Interviewer: The target is a GIY-YIG domain-containing protein from Pseudomonadota, and the binder is a nanobody, with each chain numbered sequentially from its first residue.
Target sequence: MANEDRIIAVYMMANRKQGALYTGVTSHLVQRVWQHREGIFGGFTQKYGCKTLVWYELHDEISTAIAREKSLKSYRRKNKINLITERNPDWKDLWFEITG
Starting nanobody sequence: QVQLVESGGGLVRTGGSLRLSCAASGSISKDSLSKWYRQAPGLQREWIATIFPDGSTKYASSVEGRFTGSRENEETVYLYLNNLEPEDTAVYYCEVMDLLTGVTYWGQGTQVTVSS

This is the structural model for those sequences.
């Protein structure tokens, strides 16, 4: 049997602990994070080497995820860092968590 | 369309070893995740291993150090089960996710039974 990888999420990628941050939204979290890790998605994460998934939030519908992404993109950097640190104080790569 | 078939399961005594195979009917993309899961009767399916496109691996804490996964070639993935315990008794499934397409394939499973 074949299924699509459909994990709707808002997420943040980083290049190091408290480094450059990218906020995104996707309906295919595993594929999208893999693309960032391989540097094939392009844009900001390719340019600054943001290959570590440091935060994500699952949603049931893409519309709520898009609204949340818009809200998070208006956050000051300090507040994005606080969100990450609250759930992931060591800024560990969460790739294993979404692929396990 | 790829179809997966697990094999190599069977009855083994505590402390024994088995090699499970996951054979594909076509090529498994090099840009794929290969995973192993198991499901014991009455329990939820448990993830046990992931083999990444670069050949690196990750394991659940319950099997780390005892199980080893590897990709043999474009058609076959292995799971080596060592130092088996009765708690390892389950149906073992392989899963392959093509990271380019997002399509996931499953096998029908192979039974592993560990006797004391």
């Amino acid at each position: 049997m074949a299924n699509e990888d459909r994990i709707i999420a808002v997420y943040m990628m980083a290049n190091r602990k408290q480094g450059a941050l990218y906020t995104g939204v996707t309906s295919h979290l595993v594929q999208r994070v893999w693309q960032h890790r391989e540097g094939i998605f392009g844009g900001f994460t390719q340019k600054y080497g943001c290959k570590t998934l440091v935060w994500y939030e699952l949603h049931d519908e893409i519309s709520t995820a898009i609204a949340r992404e818009k809200s998070l993109k208006s956050y000051r950097r300090k507040n994005k860092i606080n969100l990450i640190t609250e759930r992931n104080p060591d800024w560990k790569d969460l790739w294993f968590e979404i692929t396990g | 369309q790829v179809q997966l078939v697990e094999s190599g399961g069977g009855l083994v005594r505590t402390g024994g070893s088995l090699r499970l195979s996951c054979a594909a009917s076509g090529s498994i993309s090099k840009d794929s995740l290969s995973k192993w899961y198991r499901q014991a009767p009455g329990l939820q399916r448990e993830w046990i291993a992931t083999i990444f496109p670069d050949g690196s691996t990750k394991y659940a804490s319950s099997v780390e150090g005892r199980f080893t996964g590897s990709r043999e070639n474009e058609e076959t993935v292995y799971l080596y089960l060592n130092n088996l315990e009765p708690e390892d008794t389950a149906v073992y499934y392989c899963e392959v996710m093509d990271l380019l397409t997002g399509v996931t394939y499953w096998g029908q499973g192979t039974q592993v039974t560990v006797s004391s």
Every structure here, and every gain, loss or neutral effect, is a computed estimate and not a laboratory measurement. The first edit is L99N. What does L99 do beforehand?

Designer: L99 sits in CDR3. Its side chain packs against W34 on a target helix, while its backbone hydrogen-bonds to Q31 on the same helix.

L99N is expected to hurt badly, so the parent sequence stays as it is. The model no longer settles on a dependable arrangement, leaving no new contacts to read. A likely reason is polarity: asparagine is a poor replacement for a greasy side chain against tryptophan.

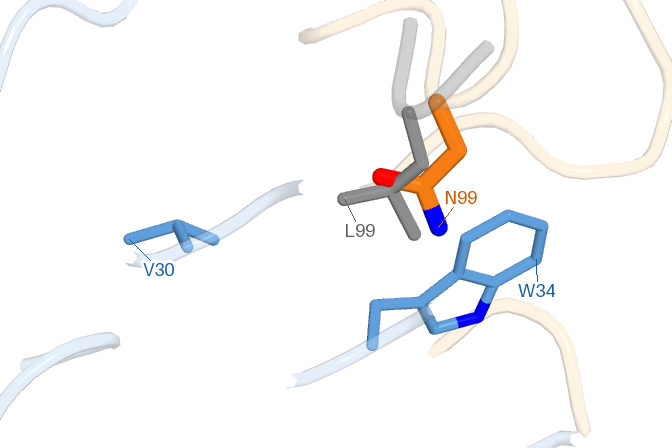
L99N laid onto the parent's pose, with the old side chain in gray, the new one in orange and target residues V30 and W34 in blue. Dashes in these pictures mark polar contacts in a single prediction; some don't hold up in repeat predictions, and the text doesn't count them.

Interviewer: The next variant is T104V, also in CDR3. What is the threonine's role?

Designer: T104 contributes through its backbone, which pairs with the backbone of target N3, in the strand near the target's start. Its side chain has no listed contact.

The variant is predicted to bind better, and V104 enters the parent sequence. The backbone pairing with N3 survives, and the valine side chain now rests against D5. Valine is close to threonine in size but lacks the hydroxyl, so the gain may reflect a preference for a nonpolar group here.

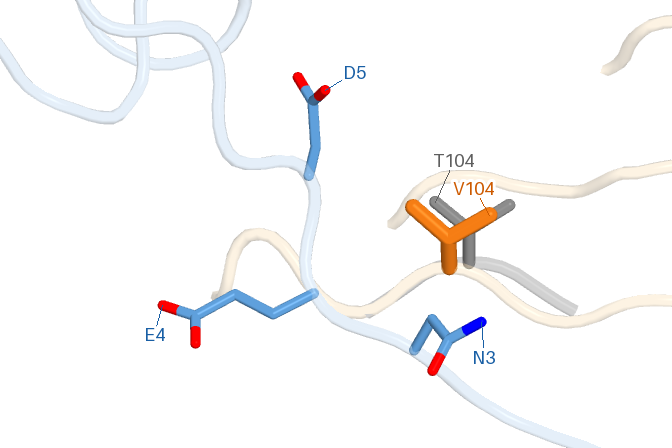
T104V beside target residues N3, E4 and D5.

Interviewer: Y105W swaps one CDR3 aromatic for a larger one. What does the tyrosine touch?

Designer: Y105 lies against A2 in that same target strand.

Predicted binding is essentially unchanged, so Y105 stays. W105 also lies against A2. The likely reading is that either flat aromatic ring can cover this small residue, and that the extra size buys nothing noticeable.

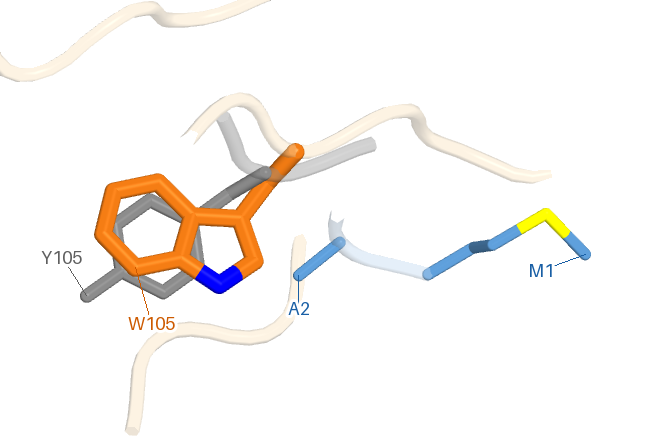
Y105W beside target residues M1 and A2.

Interviewer: Now two CDR1 edits come together, D31N/L33Y. Where do the old residues sit?

Designer: D31 packs against W34 on one target helix. L33 packs against T99, at the end of another helix.

Together, these edits bring a predicted loss, and neither is kept. N31 still meets W34, but Y33 contacts V30 instead of T99. Nearby, K35 loses its side-chain hydrogen bond to the backbone of T99. Poorer engagement of T99 may explain the result, though the pair cannot show how much each edit contributes.

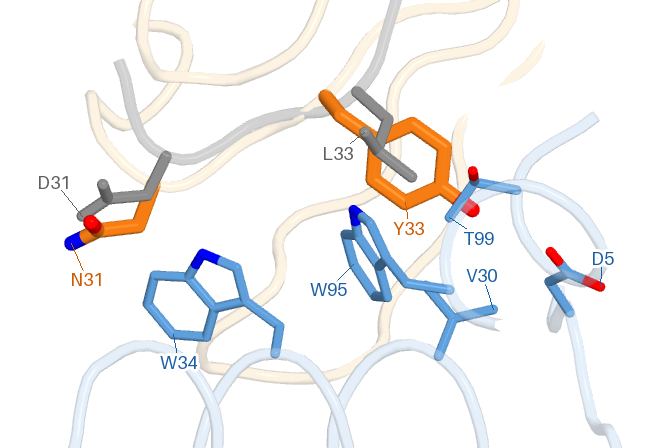
D31N/L33Y beside target residues D5, V30, W34, W95 and T99.

Interviewer: G102S gives a side chain to a CDR3 glycine. What is the glycine doing?

Designer: Its backbone pairs with the backbone of D5, in a target loop. Glycine has no side chain to offer anything more.

The modelled interaction gets stronger, and S102 is carried forward. It keeps the backbone pairing, packs against H28 and hydrogen-bonds to Q31. The inference is simple: a small polar side chain finds polar neighbours without costing the existing bond.

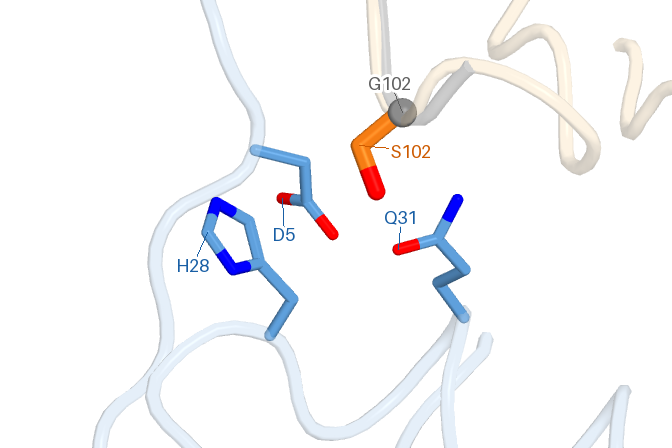
G102S beside target residues D5, H28 and Q31.

Interviewer: V104T puts threonine back at position 104, now with S102 present. What does V104 hold at this point?

Designer: It has the backbone pairing with N3 and side-chain contact with D5.

The variant is predicted to bind worse, so V104 remains. T104 keeps both of those contacts, so they cannot account for the drop. The differences lie elsewhere: the backbones of L99 and L100 lose their hydrogen bonds to Q31, K35 loses its bond to the backbone of T99, and binder E95 comes near D5, which has the same negative charge. Still, the result agrees with the earlier comparison, in which valine is also favored over threonine.

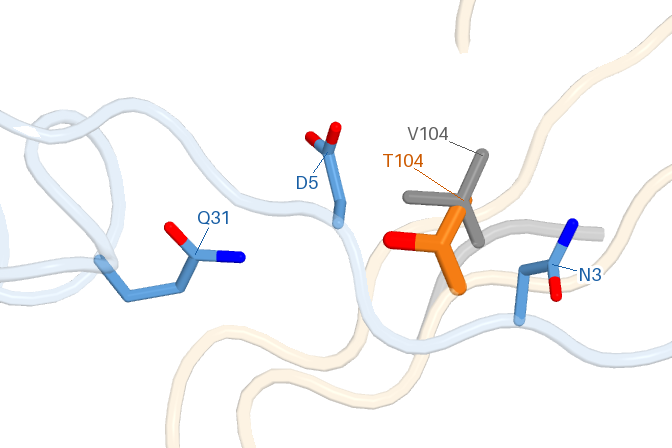
V104T beside target residues N3, D5 and Q31.

Interviewer: The following variant joins D31Y in CDR1 with K58R in CDR2. What are the original contacts?

Designer: D31 packs against W34, and K58 packs against F96, on the helix near the target's far end.

This pair is expected to help, and both edits join the parent sequence. Y31 still meets W34, and R58 still meets F96. S102 now packs against Q31 but gives up its hydrogen bond to it. An aromatic ring plausibly suits W34 better than a charged aspartate does, while K58R preserves the positive charge. Even so, the two edits are not tested apart, so the credit stays shared.

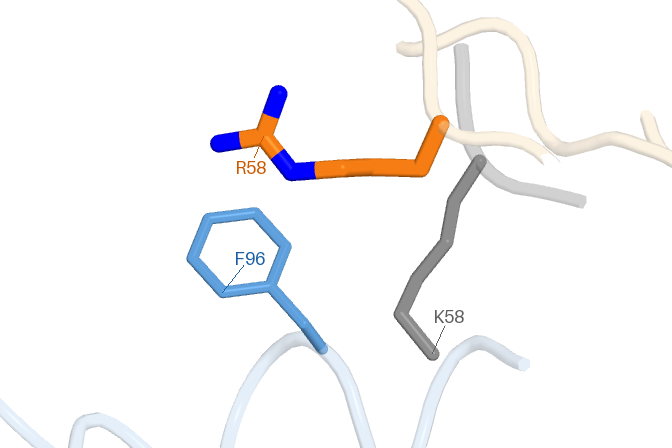
K58R, from the D31Y/K58R variant, beside target residue F96.

Interviewer: L100E places an acid in CDR3. What does the leucine contribute?

Designer: L100 packs against W34, and its backbone hydrogen-bonds to Q31.

Predicted binding is improved, so E100 is kept. The glutamate retains both contacts, and the S102 side chain gains a hydrogen bond to the backbone of D5. That new bond may be part of the gain, but the contacts give no clear reason why a charged residue should do better than leucine. What they do show is that this position, unlike its neighbour 99 so far, accepts a polar side chain.

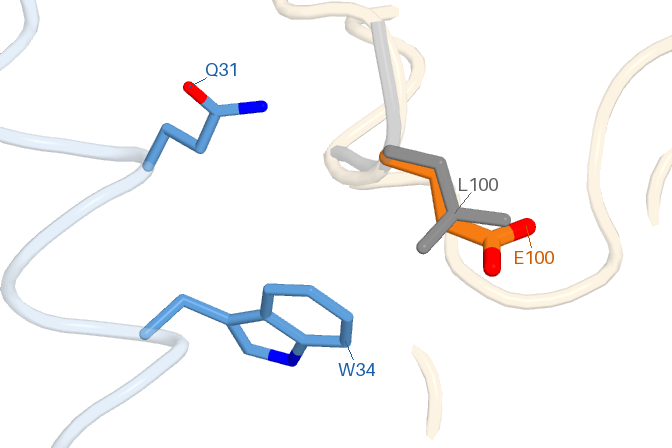
L100E beside target residues Q31 and W34.

Interviewer: Position 99 returns with L99R. Are the leucine's contacts the same as before?

Designer: Yes. The side chain is on W34, and the backbone is bonded to Q31.

A large predicted loss follows, and L99 stays. As with asparagine, the model gives no trustworthy placement. Arginine is much longer than asparagine and carries a charge, yet it fares no better, which fits the idea that this spot needs a nonpolar side chain.

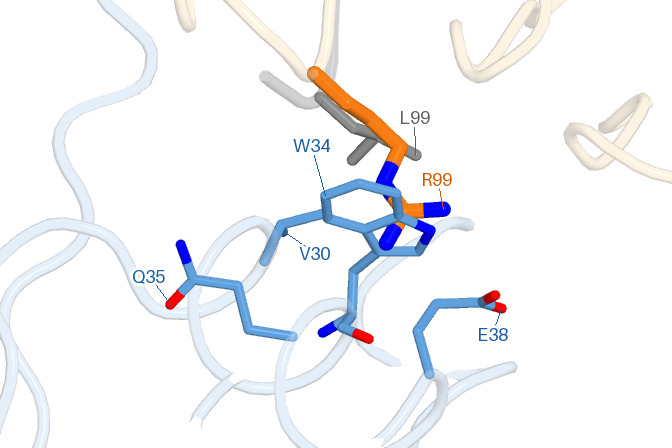
L99R laid onto the parent's pose, beside target residues V30, W34, Q35 and E38.

Interviewer: K35L removes a charge from CDR1. What would be lost with the lysine?

Designer: K35 packs against T99, and its side chain hydrogen-bonds to that residue's backbone.

The variant is predicted to bind far worse, and K35 is retained. No reliable interface emerges from the model. Leucine can fill space, but its side chain cannot form a hydrogen bond, so losing that bond is the probable cause.

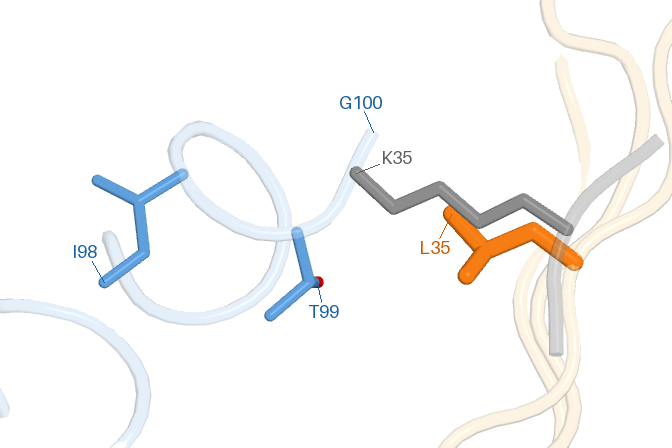
K35L beside target residues I98, T99 and G100.

Interviewer: L33D puts an acid at another CDR1 position. What surrounds L33 in the current parent sequence?

Designer: It packs against W95 and T99, both on the helix near the target's far end.

Here the modelled interaction gets much weaker, and L33 remains. The predicted arrangement is again too uncertain to interpret. A charged aspartate is a poor match for the nonpolar contact that leucine makes with W95, which probably explains the damage.

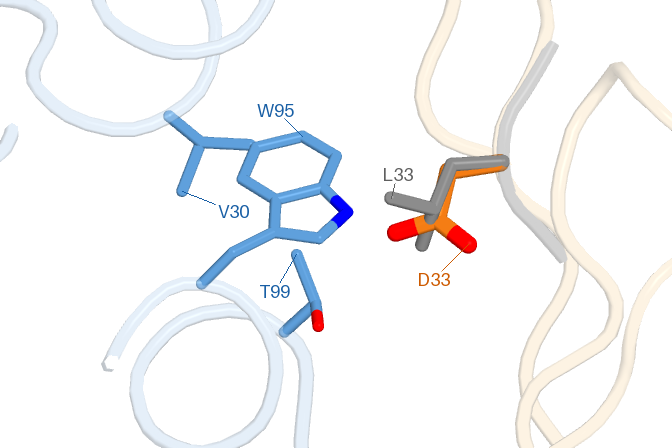
L33D laid onto the parent's pose, beside target residues V30, W95 and T99.

Interviewer: In CDR2, T50L trades a small polar residue for a larger greasy one. What does T50 provide?

Designer: Its side chain hydrogen-bonds to the backbone of T99, the same residue that K35 engages.

Predicted binding is sharply reduced, and T50 stays. L50 packs against T99 but cannot replace the side-chain bond, and K35 no longer packs there. S102 also shifts, bonding to Q31 while losing its bond to the backbone of D5 and its packing on Q31. The likely lesson is that added greasy contact does not repay a lost hydrogen bond here.

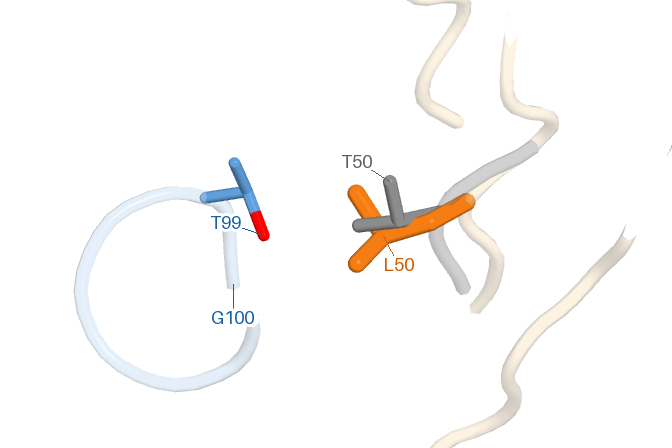
T50L beside target residues T99 and G100.

Interviewer: F52Y adds a hydroxyl to a CDR2 ring. What does the phenylalanine cover?

Designer: F52 packs against W95, F96 and T99.

No real difference is predicted, so F52 is kept. Y52 still packs against F96 and T99 and gains a hydrogen bond to T99, but its contact with W95 disappears. One gain and one loss may roughly cancel, with the aromatic ring preserved in both cases.

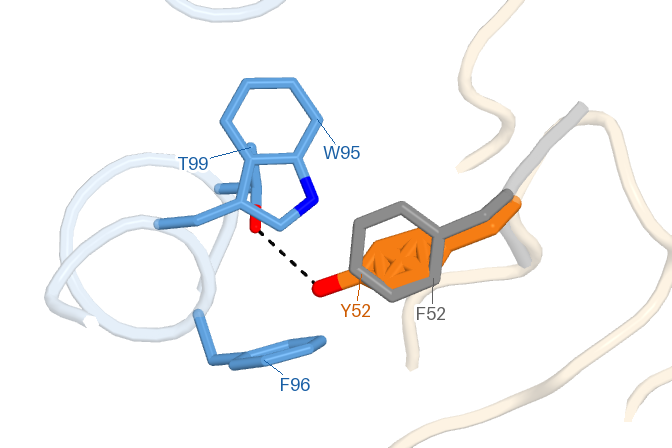
F52Y beside target residues W95, F96 and T99.

Interviewer: T101G/Y105S changes two CDR3 residues at once. What do they do in the parent sequence?

Designer: T101 only grazes Q31, whereas Y105 packs against A2.

This variant is expected to hurt severely, and neither edit is adopted. The model offers no dependable contacts for either new residue. Losing the aromatic ring at 105 is a reasonable suspect, since serine is far smaller and tryptophan is tolerated there. But glycine at 101 may also loosen the loop, and the pair does not separate the two effects.

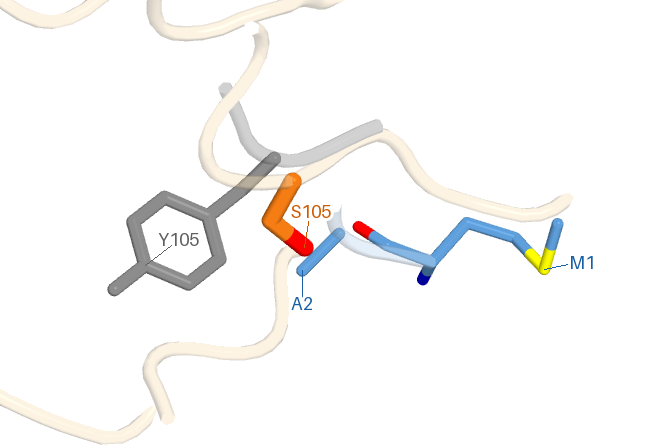
Y105S, from the T101G/Y105S variant, laid onto the parent's pose beside target residues M1 and A2.

Interviewer: Y31F/L99F brings phenylalanine to two positions facing W34. What is there already?

Designer: Y31 and L99 both pack against W34, and the backbone of L99 bonds to Q31.

There is a large predicted loss, and the parent sequence is unchanged. F31 still meets W34. F99 keeps the backbone bond and touches V30, Q31 and W34, while binder P53 also reaches W34. Against that, the backbone of E100 loses its bond to Q31, and S102 loses its bond to the backbone of D5. Phenylalanine's bulk at 99 may disturb the loop, but with two edits together that remains a guess.

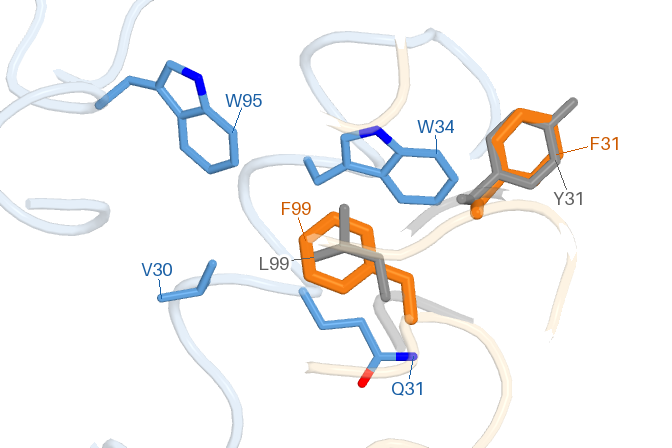
Y31F/L99F beside target residues V30, Q31, W34 and W95.

Interviewer: M97L exchanges two nonpolar residues in CDR3. What does M97 touch?

Designer: M97 packs against D5, V30 and Q31.

The variant is predicted to bind better, and L97 enters the parent sequence. It keeps D5 and V30 but no longer touches Q31, and S102 loses its bond to the backbone of D5. Fewer contacts do not explain a gain. Leucine is less flexible than methionine and may hold its place more easily, but that is only an inference.

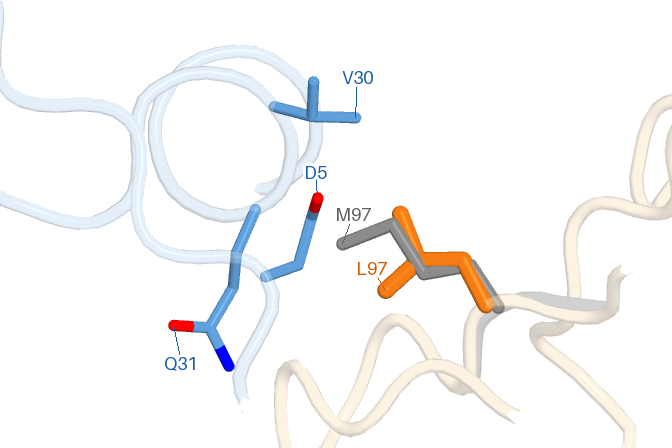
M97L beside target residues D5, V30 and Q31.

Interviewer: Y31W tests a larger aromatic in CDR1. What is Y31's contact?

Designer: It packs against W34.

Predicted binding is unchanged, give or take, so Y31 stays. W31 packs against W34 as well, which suggests that one aromatic ring serves about as well as the other.

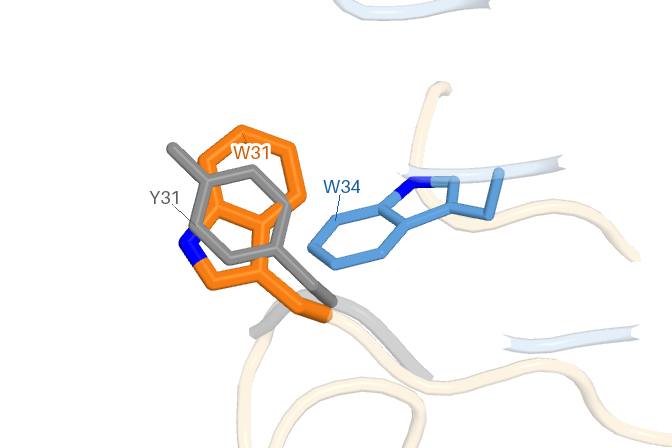
Y31W beside target residue W34.

Interviewer: That was the last variant. Which sequence is best overall?

Designer: It is the parent sequence as it stands after M97L, carrying D31Y/K58R/M97L/L100E/G102S/T104V relative to the start. It is predicted to bind far better than the starting nanobody, with a confidently modelled interface.
Final nanobody sequence: QVQLVESGGGLVRTGGSLRLSCAASGSISKYSLSKWYRQAPGLQREWIATIFPDGSTRYASSVEGRFTGSRENEETVYLYLNNLEPEDTAVYYCEVLDLETSVVYWGQGTQVTVSS

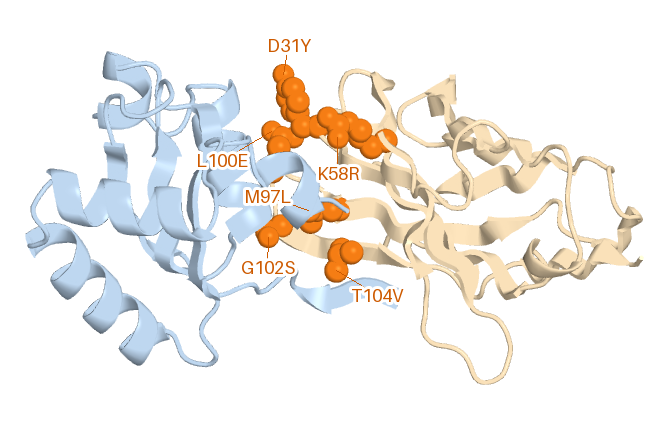
The whole final complex, with the target in pale blue, the binder in pale orange and the side chains that differ from the start as orange spheres.

Interviewer: So what does this target want from a binder?

Designer: The predictions favor three patches working together.

At W34 and Q31, they favor a leucine at 99. Polar replacements there are predicted to fail, and phenylalanine does badly in a pair that also changes 31. Position 31 appears to suit tyrosine or tryptophan, although tyrosine's gain arrives alongside K58R. Position 100 can be glutamate.

Around T99, they favor keeping the side-chain hydrogen bonds from K35 and T50, with nonpolar L33 and an aromatic at 52 beside them. Greasy substitutes at 35 or 50 and an acid at 33 are best avoided. At 58, a positive residue packs on F96, though arginine's own benefit over lysine is unresolved.

Along the target's first residues, CDR3 backbone pairing with N3 and D5 persists through the helpful edits. The predictions favor valine at 104, a small polar serine at 102, leucine at 97 and a large aromatic at 105. Serine at 105 is a risk, though it is tested only together with T101G.

The broad advice is to match greasy side chains to the tryptophans, protect the polar bonds to T99, and avoid judging an edit by its number of contacts alone. Whether any of these designs really binds remains unknown.